# Designing a minibinder for a zinc-responsive transcriptional regulator

How does a small helical protein grip a surface where oily and charged side chains lie side by side? This site, on a Zn(2+)-responsive transcriptional regulator from Gammaproteobacteria, mixes aromatic and aliphatic groups with lysines, arginines and an aspartate. A binder has to cover nonpolar surface while leaving the charges access to water or a partner.

Target sequence: MQRIGELAGACGIKPDTLRFYEKNGLLNPVNRSPKGYRLYSEEDAQQLRFILRAKAMGFSLSDIRELLNIEASRSDWVCADVKGMVEAKVDELQTKIDEMIRLRDSLQTLADACCGGAESAIHCSILDTLETK

Starting binder, 79 residues: DERRDELFDRLSDVAAYYIKAGELKEARRRMKALAREYARSEEERAEYLDLADEIYRLSVEYFAPEYYEEALEELAADQ

Here is the predicted structure of the unmutated complex.
Amino acid sequence: MQRIGELAGACGIKPDTLRFYEKNGLLNPVNRSPKGYRLYSEEDAQQLRFILRAKAMGFSLSDIRELLNIEASRSDWVCADVKGMVEAKVDELQTKIDEMIRLRDSLQTLADACCGGAESAIHCSILDTLETK
Amino acid sequence: DERRDELFDRLSDVAAYYIKAGELKEARRRMKALAREYARSEEERAEYLDLADEIYRLSVEYFAPEYYEEALEELAADQ
Repeated sequence: MQRIGELAGACGIKPDTLRFYEKNGLLNPVNRSPKGYRLYSEEDAQQLRFILRAKAMGFSLSDIRELLNIEASRSDWVCADVKGMVEAKVDELQTKIDEMIRLRDSLQTLADACCGGAESAIHCSILDTLETK
Repeated sequence: DERRDELFDRLSDVAAYYIKAGELKEARRRMKALAREYARSEEERAEYLDLADEIYRLSVEYFAPEYYEEALEELAADQ
């Protein structure tokens, strides 16, 4: 059992973030100290870690709520539906990767057109190229 | 404390209402005003405005993720 500050600190988030998740149903800690403050079980901590891992993978908080509902009701869901959600995220990330690759390649081509000497920027072929389009 | 807890809940409710309606600027304005209303010292004012910023960020991420990067830019500009 941990207090809010201990759990939040162990996970590298602010206590307010943890309270926000609780208010919006992403966590549901039921344990309280004799003085009434929240206590988080190991199950609560595992659910928080799941939320944070999914966030790091690019899922929105609403996606994460949906994933948590699936976890709670595994017998009612078809594995293909879960796979479809994950594949959609993979496709989204692949598109972003492709865009970044194209940008990198464009900048590399521009850099290759320049000798990289100590000349004044007035004579810079990179800047001339950007101006002429 | 109990006053900060009450502010947290009220800020969360204001954010949810206006952000779900697509009124992000109104949410931000009302949340700042609410934080200032609760503060009784300069230290609390800074603390409560930081709380409002955090709840706004979380609420946009949760309720209106398509506007999340814009919200981050807005928060950074207020620095």

All structures and binding effects here are computed predictions, and none should be taken as a laboratory result.

At the start, the binder's helix 1 lies against target D16, R19, F20 and K23, while its helix 3 reaches from target K14 and F20 across to K55, L61 and R65. Each variant makes one change to the reference, the best design so far, which is initially the starting binder.

## S59L

What happens when binder S59, in helix 3, becomes leucine? The variant underperforms the reference in silico. Both side chains rest against target F20, so the contacts do not explain the loss. Leucine may be too bulky for this spot.

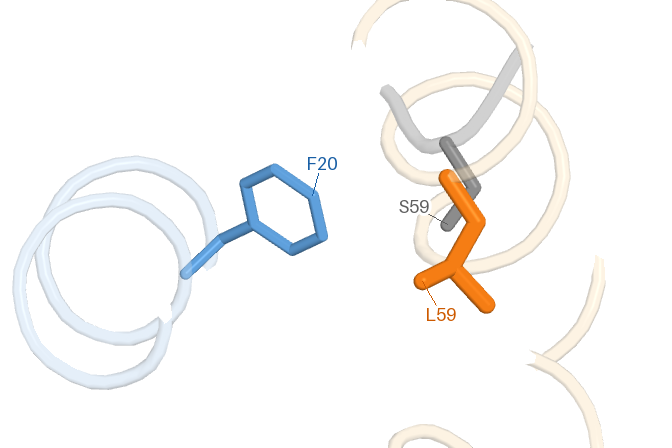
Binder change S59L beside target F20, with the old side chain in gray, the new one in orange and target residues in blue. Dashes in these pictures mark polar contacts in a single prediction; some don't hold up in repeat predictions, and the text doesn't count them.

## S12T

How does threonine fare in place of S12, in binder helix 1? It performs on a par with the reference. Threonine keeps serine's contact with target K23 and adds a hydrogen bond to it. That bond may earn little because it replaces bonds to water.

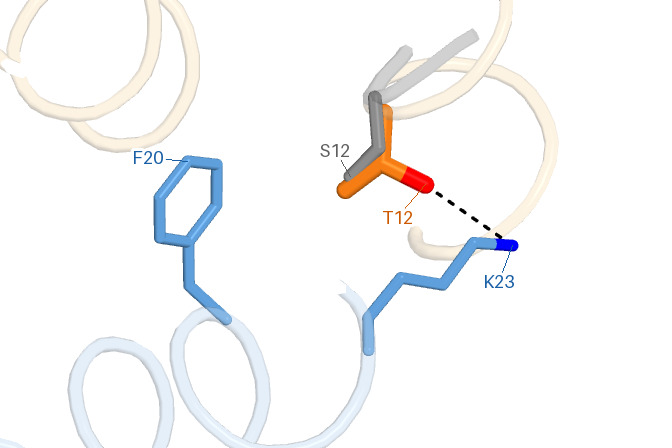
S12T with target F20 and K23.

## Y62L

What follows from replacing Y62, in binder helix 3, with leucine? This variant outperforms the reference in silico and takes its place. Tyrosine lies against target F20, N24 and L61 and hydrogen-bonds to R65. Leucine gives up that bond but packs against all four.

Nearby, binder E61 gains contact with target S60 and a hydrogen bond to the backbone of target L61, and binder P65 meets target S62. Binder E54 loses its salt bridge to target K14. The smaller side chain plausibly lets this end of the helix settle closer.

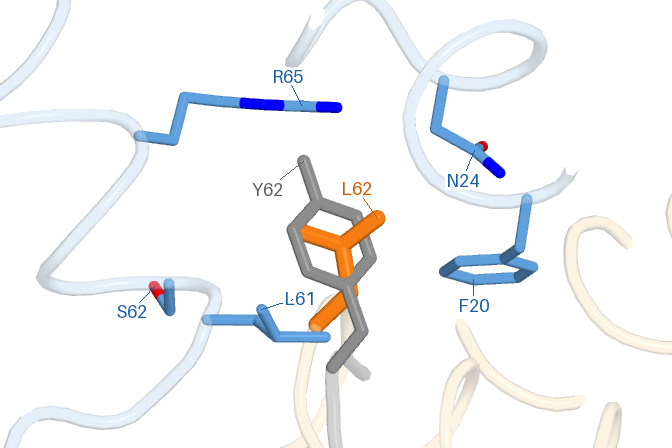
Y62L with target F20, N24, L61, S62 and R65.

## S59T

With L62 in place, what does threonine do at binder position 59? The result is level with the reference, so serine stays. Threonine still touches target F20, and binder E61 gains a backbone-to-backbone hydrogen bond with target S62. The position seems to have room for one extra methyl group.

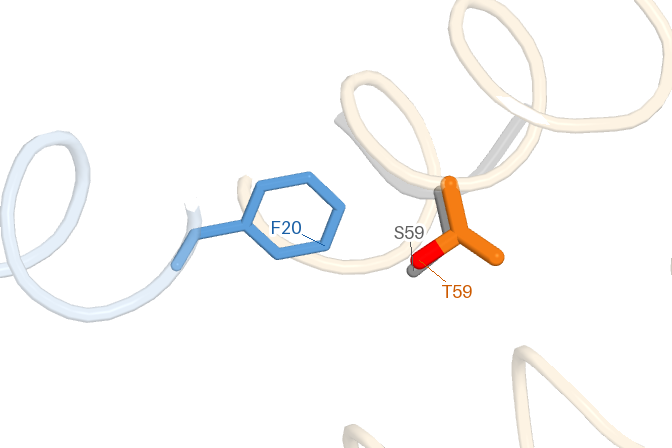
S59T beside target F20.

## S12L

What if binder S12 becomes leucine? Predicted performance is essentially unchanged. Leucine extends serine's contact with target K23 to include F20. Meanwhile, binder D13 loses its salt bridge to K23, and binder D5 its backbone hydrogen bond with target R19. The gain and losses may cancel.

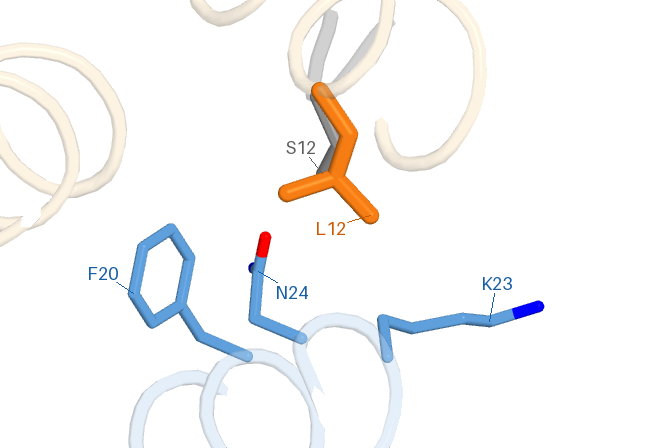
S12L with target F20, K23 and N24.

## L62F

How does phenylalanine compare with leucine at binder position 62? It underperforms in silico. The ring keeps leucine's contacts with target F20, N24, L61 and R65 and also reaches L26, but binder P65 parts from target S62. Since tyrosine also trails leucine, an aromatic ring probably fits less well here, even when it touches more residues.

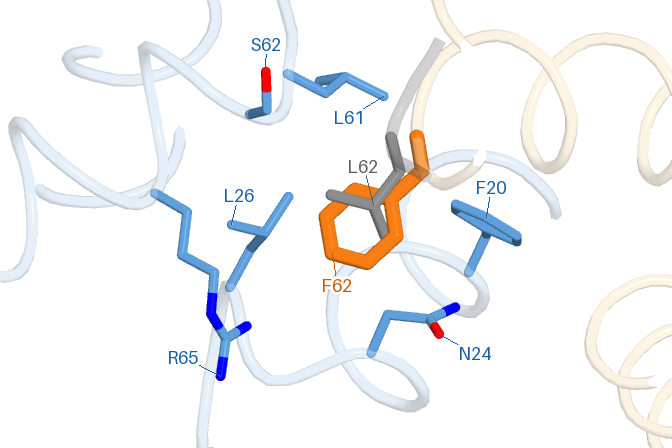
L62F with target F20, N24, L26, L61, S62 and R65.

## L51M

What comes of swapping L51, in binder helix 3, for methionine? The variant matches the reference in silico. Either residue leans on target D16. Neither can pair with its charge, and methionine's flexibility finds no new partner.

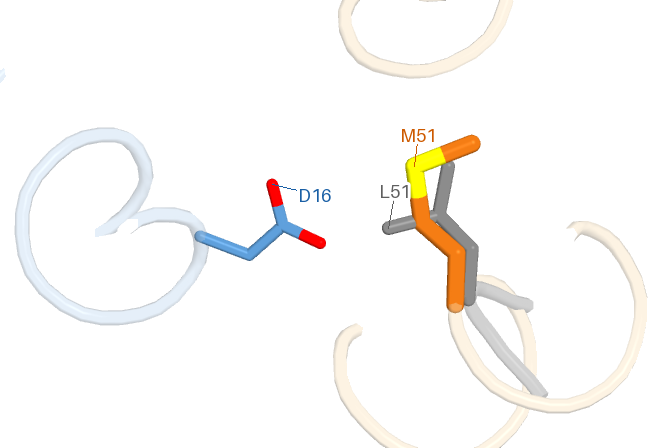
L51M beside target D16.

## F8W

What is the effect of tryptophan in place of F8, in binder helix 1? The two designs come out about even. Phenylalanine covers target D16, R19 and F20. Tryptophan does too, adding contact with K23 and a hydrogen bond to D16, while binder D5 stops packing against R19. The larger ring is accommodated without a predicted benefit.

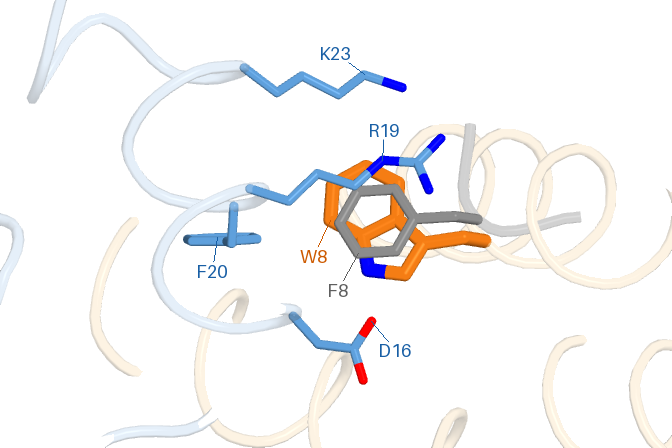
F8W with target D16, R19, F20 and K23.

## L62K

What does lysine do in place of binder L62? It underperforms the reference by a wide margin in silico. Of leucine's four partners, it keeps target N24 and L61 and loses F20 and R65. Binder E61 also loses its contact with target S60 and its hydrogen bond to the L61 backbone, and binder P65 leaves target S62.

A positive charge is probably costly among nonpolar groups and close to an arginine, and the disturbance appears to spread to its neighbors.

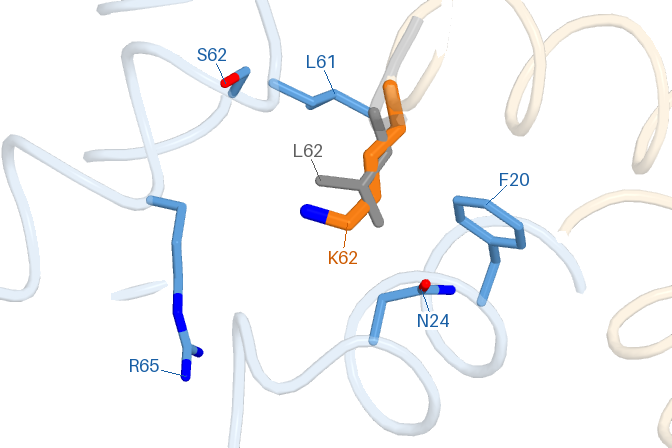
L62K with target F20, N24, L61, S62 and R65.

## D9E

Does lengthening D9, in binder helix 1, to glutamate matter? It makes no appreciable difference in silico. Both acids form salt bridges with target R19 and K23, and glutamate also packs against K23. These long, flexible partners can presumably adjust to either length.

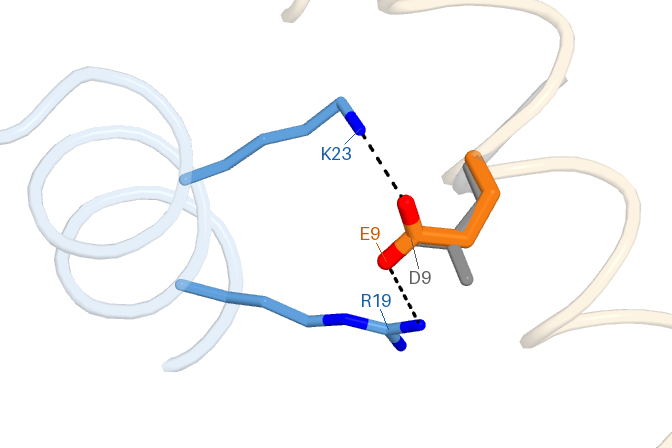
D9E with target R19 and K23.

## D5E

And the same change at D5, one turn earlier in that helix? This variant ties with the reference. Aspartate meets target R19 through packing, a backbone hydrogen bond and a salt bridge. Glutamate retains only the bridge, so the other two contacts appear dispensable.

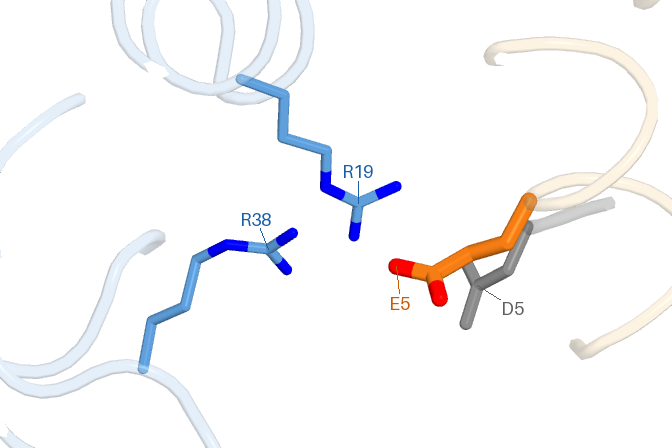
D5E with target R19 and R38.

## F8D

What happens when binder F8 becomes aspartate? In silico, the variant underperforms. Aspartate forms salt bridges with target R19 and K23 and a backbone hydrogen bond with K23, but the ring's packing on D16, R19 and F20 disappears. The new charge also sits near the like charge of target D16, and binder D5 loses its backbone hydrogen bond with R19. The added ion pairs apparently cannot make up for the missing nonpolar cover.

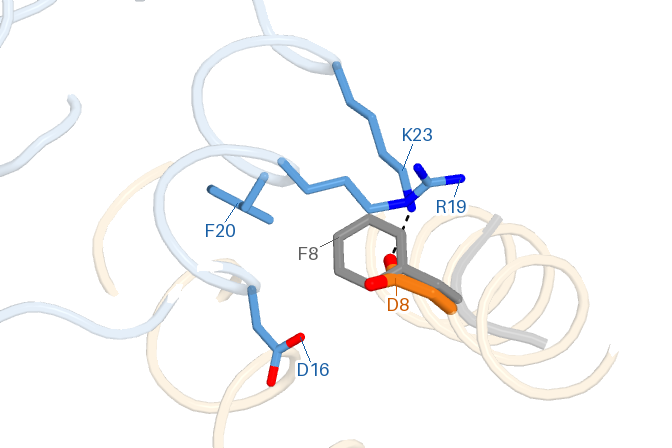
F8D with target D16, R19, F20 and K23.

## F8L

How does leucine fare at binder position 8? It keeps pace with the reference. Leucine retains the ring's contacts with target D16 and R19 but misses F20, which binder I55 now touches. Binder D5's backbone hydrogen bond with R19 and binder D9's salt bridge to target K23 are lost. An aromatic ring seems unnecessary, perhaps because I55 helps cover F20.

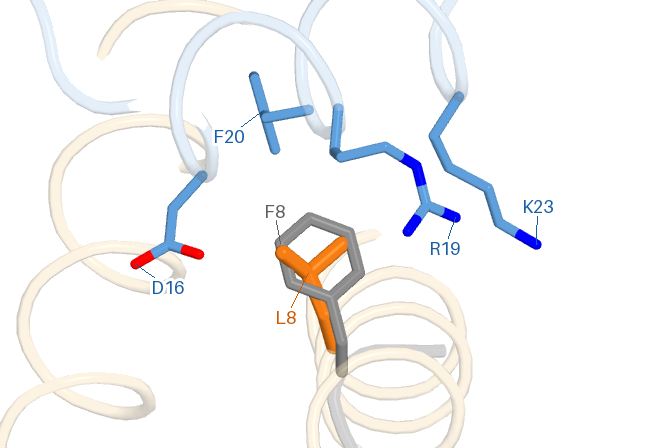
F8L with target D16, R19, F20 and K23.

## F8S

What if binder F8 shrinks to serine? The serine variant underperforms in silico. Where the ring covers three target residues, serine makes no lasting contact. Binder D5 and D9 lose the same bonds as with leucine, which is tolerated, so missing nonpolar bulk is the likelier cause. Serine is uncharged, which suggests that repulsion is not the whole story for aspartate either.

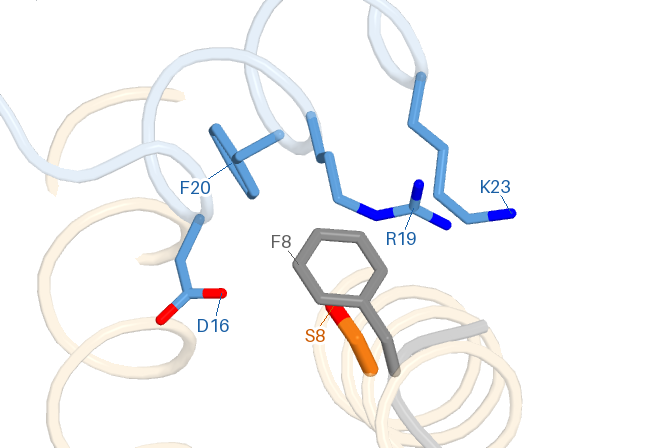
F8S with target D16, R19, F20 and K23.

## D5M

What does exchanging binder D5 for methionine do? Predicted performance holds steady. All of aspartate's contacts with target R19 vanish, and methionine finds no stable partner. Binder D9 also loses its salt bridge to R19, and binder R4 comes near that like charge. Ion pairs with R19 seem to contribute little, possibly because water competes for them.

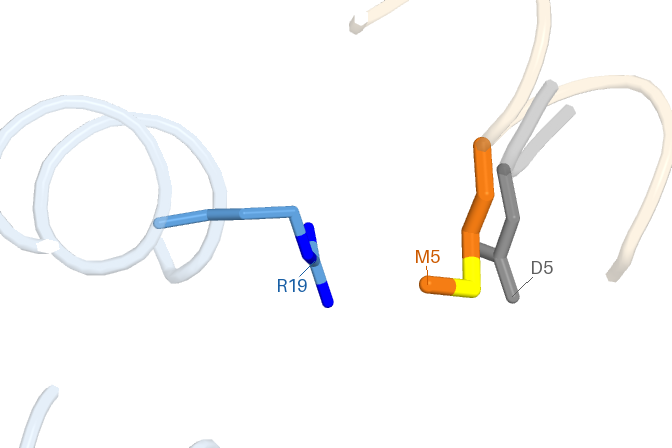
D5M beside target R19.

## E61D

What results from shortening E61, in binder helix 3, to aspartate? The variant outperforms the reference in silico and replaces it. Aspartate preserves glutamate's salt bridge to target K55, its packing on S60 and L61, and its hydrogen bond to the L61 backbone. It adds a backbone-to-backbone hydrogen bond with target S62. Binder P65 now reaches target S60, and binder R57 no longer lies near the like charge of K55.

The shorter acid may draw the two chains closer. The new backbone bond alone is an unlikely explanation, since it also appears with S59T, which brings no gain.

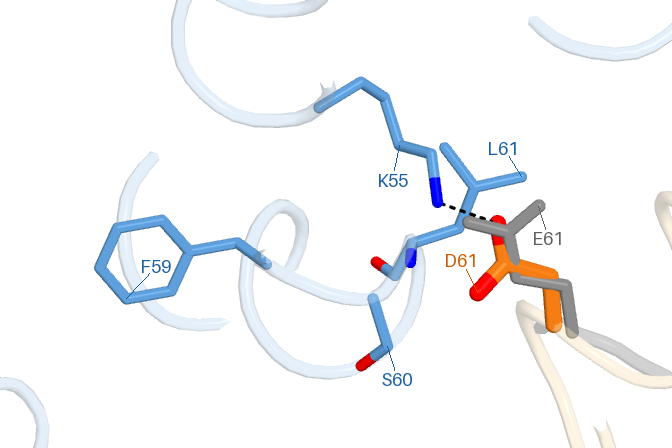
E61D with target K55, F59, S60 and L61.

## The resulting design

The best design carries Y62L and E61D. It far outperforms the starting binder in silico, and its interface is predicted with confidence.

Final sequence: DERRDELFDRLSDVAAYYIKAGELKEARRRMKALAREYARSEEERAEYLDLADEIYRLSVDLFAPEYYEEALEELAADQ

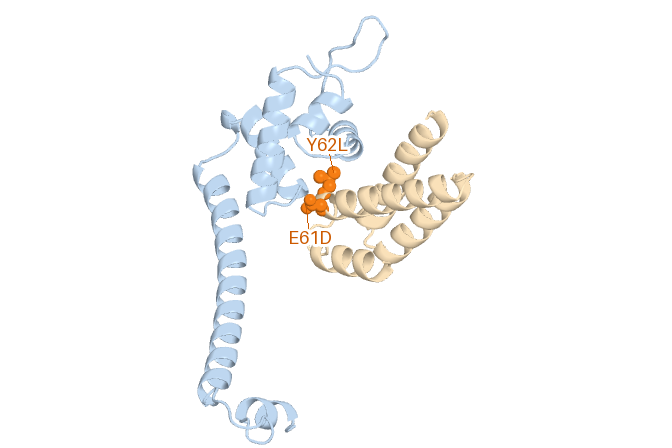
The whole final complex, with the target in pale blue, the binder in pale orange and side chains that differ from the start as orange spheres.

## What this target wants

The predictions favor a close fit at the end of binder helix 3. Position 62 does best with leucine, set among target F20, N24, L61 and R65. Aromatic rings do less well there, and lysine far less well. Position 61 favors aspartate over glutamate, pairing with target K55 and lying against target residues 60 to 62.

In helix 1, the predictions favor a sizeable nonpolar side chain at binder position 8, over target D16 and R19 and next to F20. Phenylalanine, tryptophan and leucine all serve, while serine and aspartate are best avoided. Binder position 59, also beside F20, suits serine or threonine better than leucine.

Binder positions 5, 9, 12 and 51 tolerate the changes tried, and extra polar bonds to target D16 or K23 bring no predicted gain. For modelled binding, well-fitted nonpolar cover around target F20 and a short acid beside K55 matter more than adding contacts.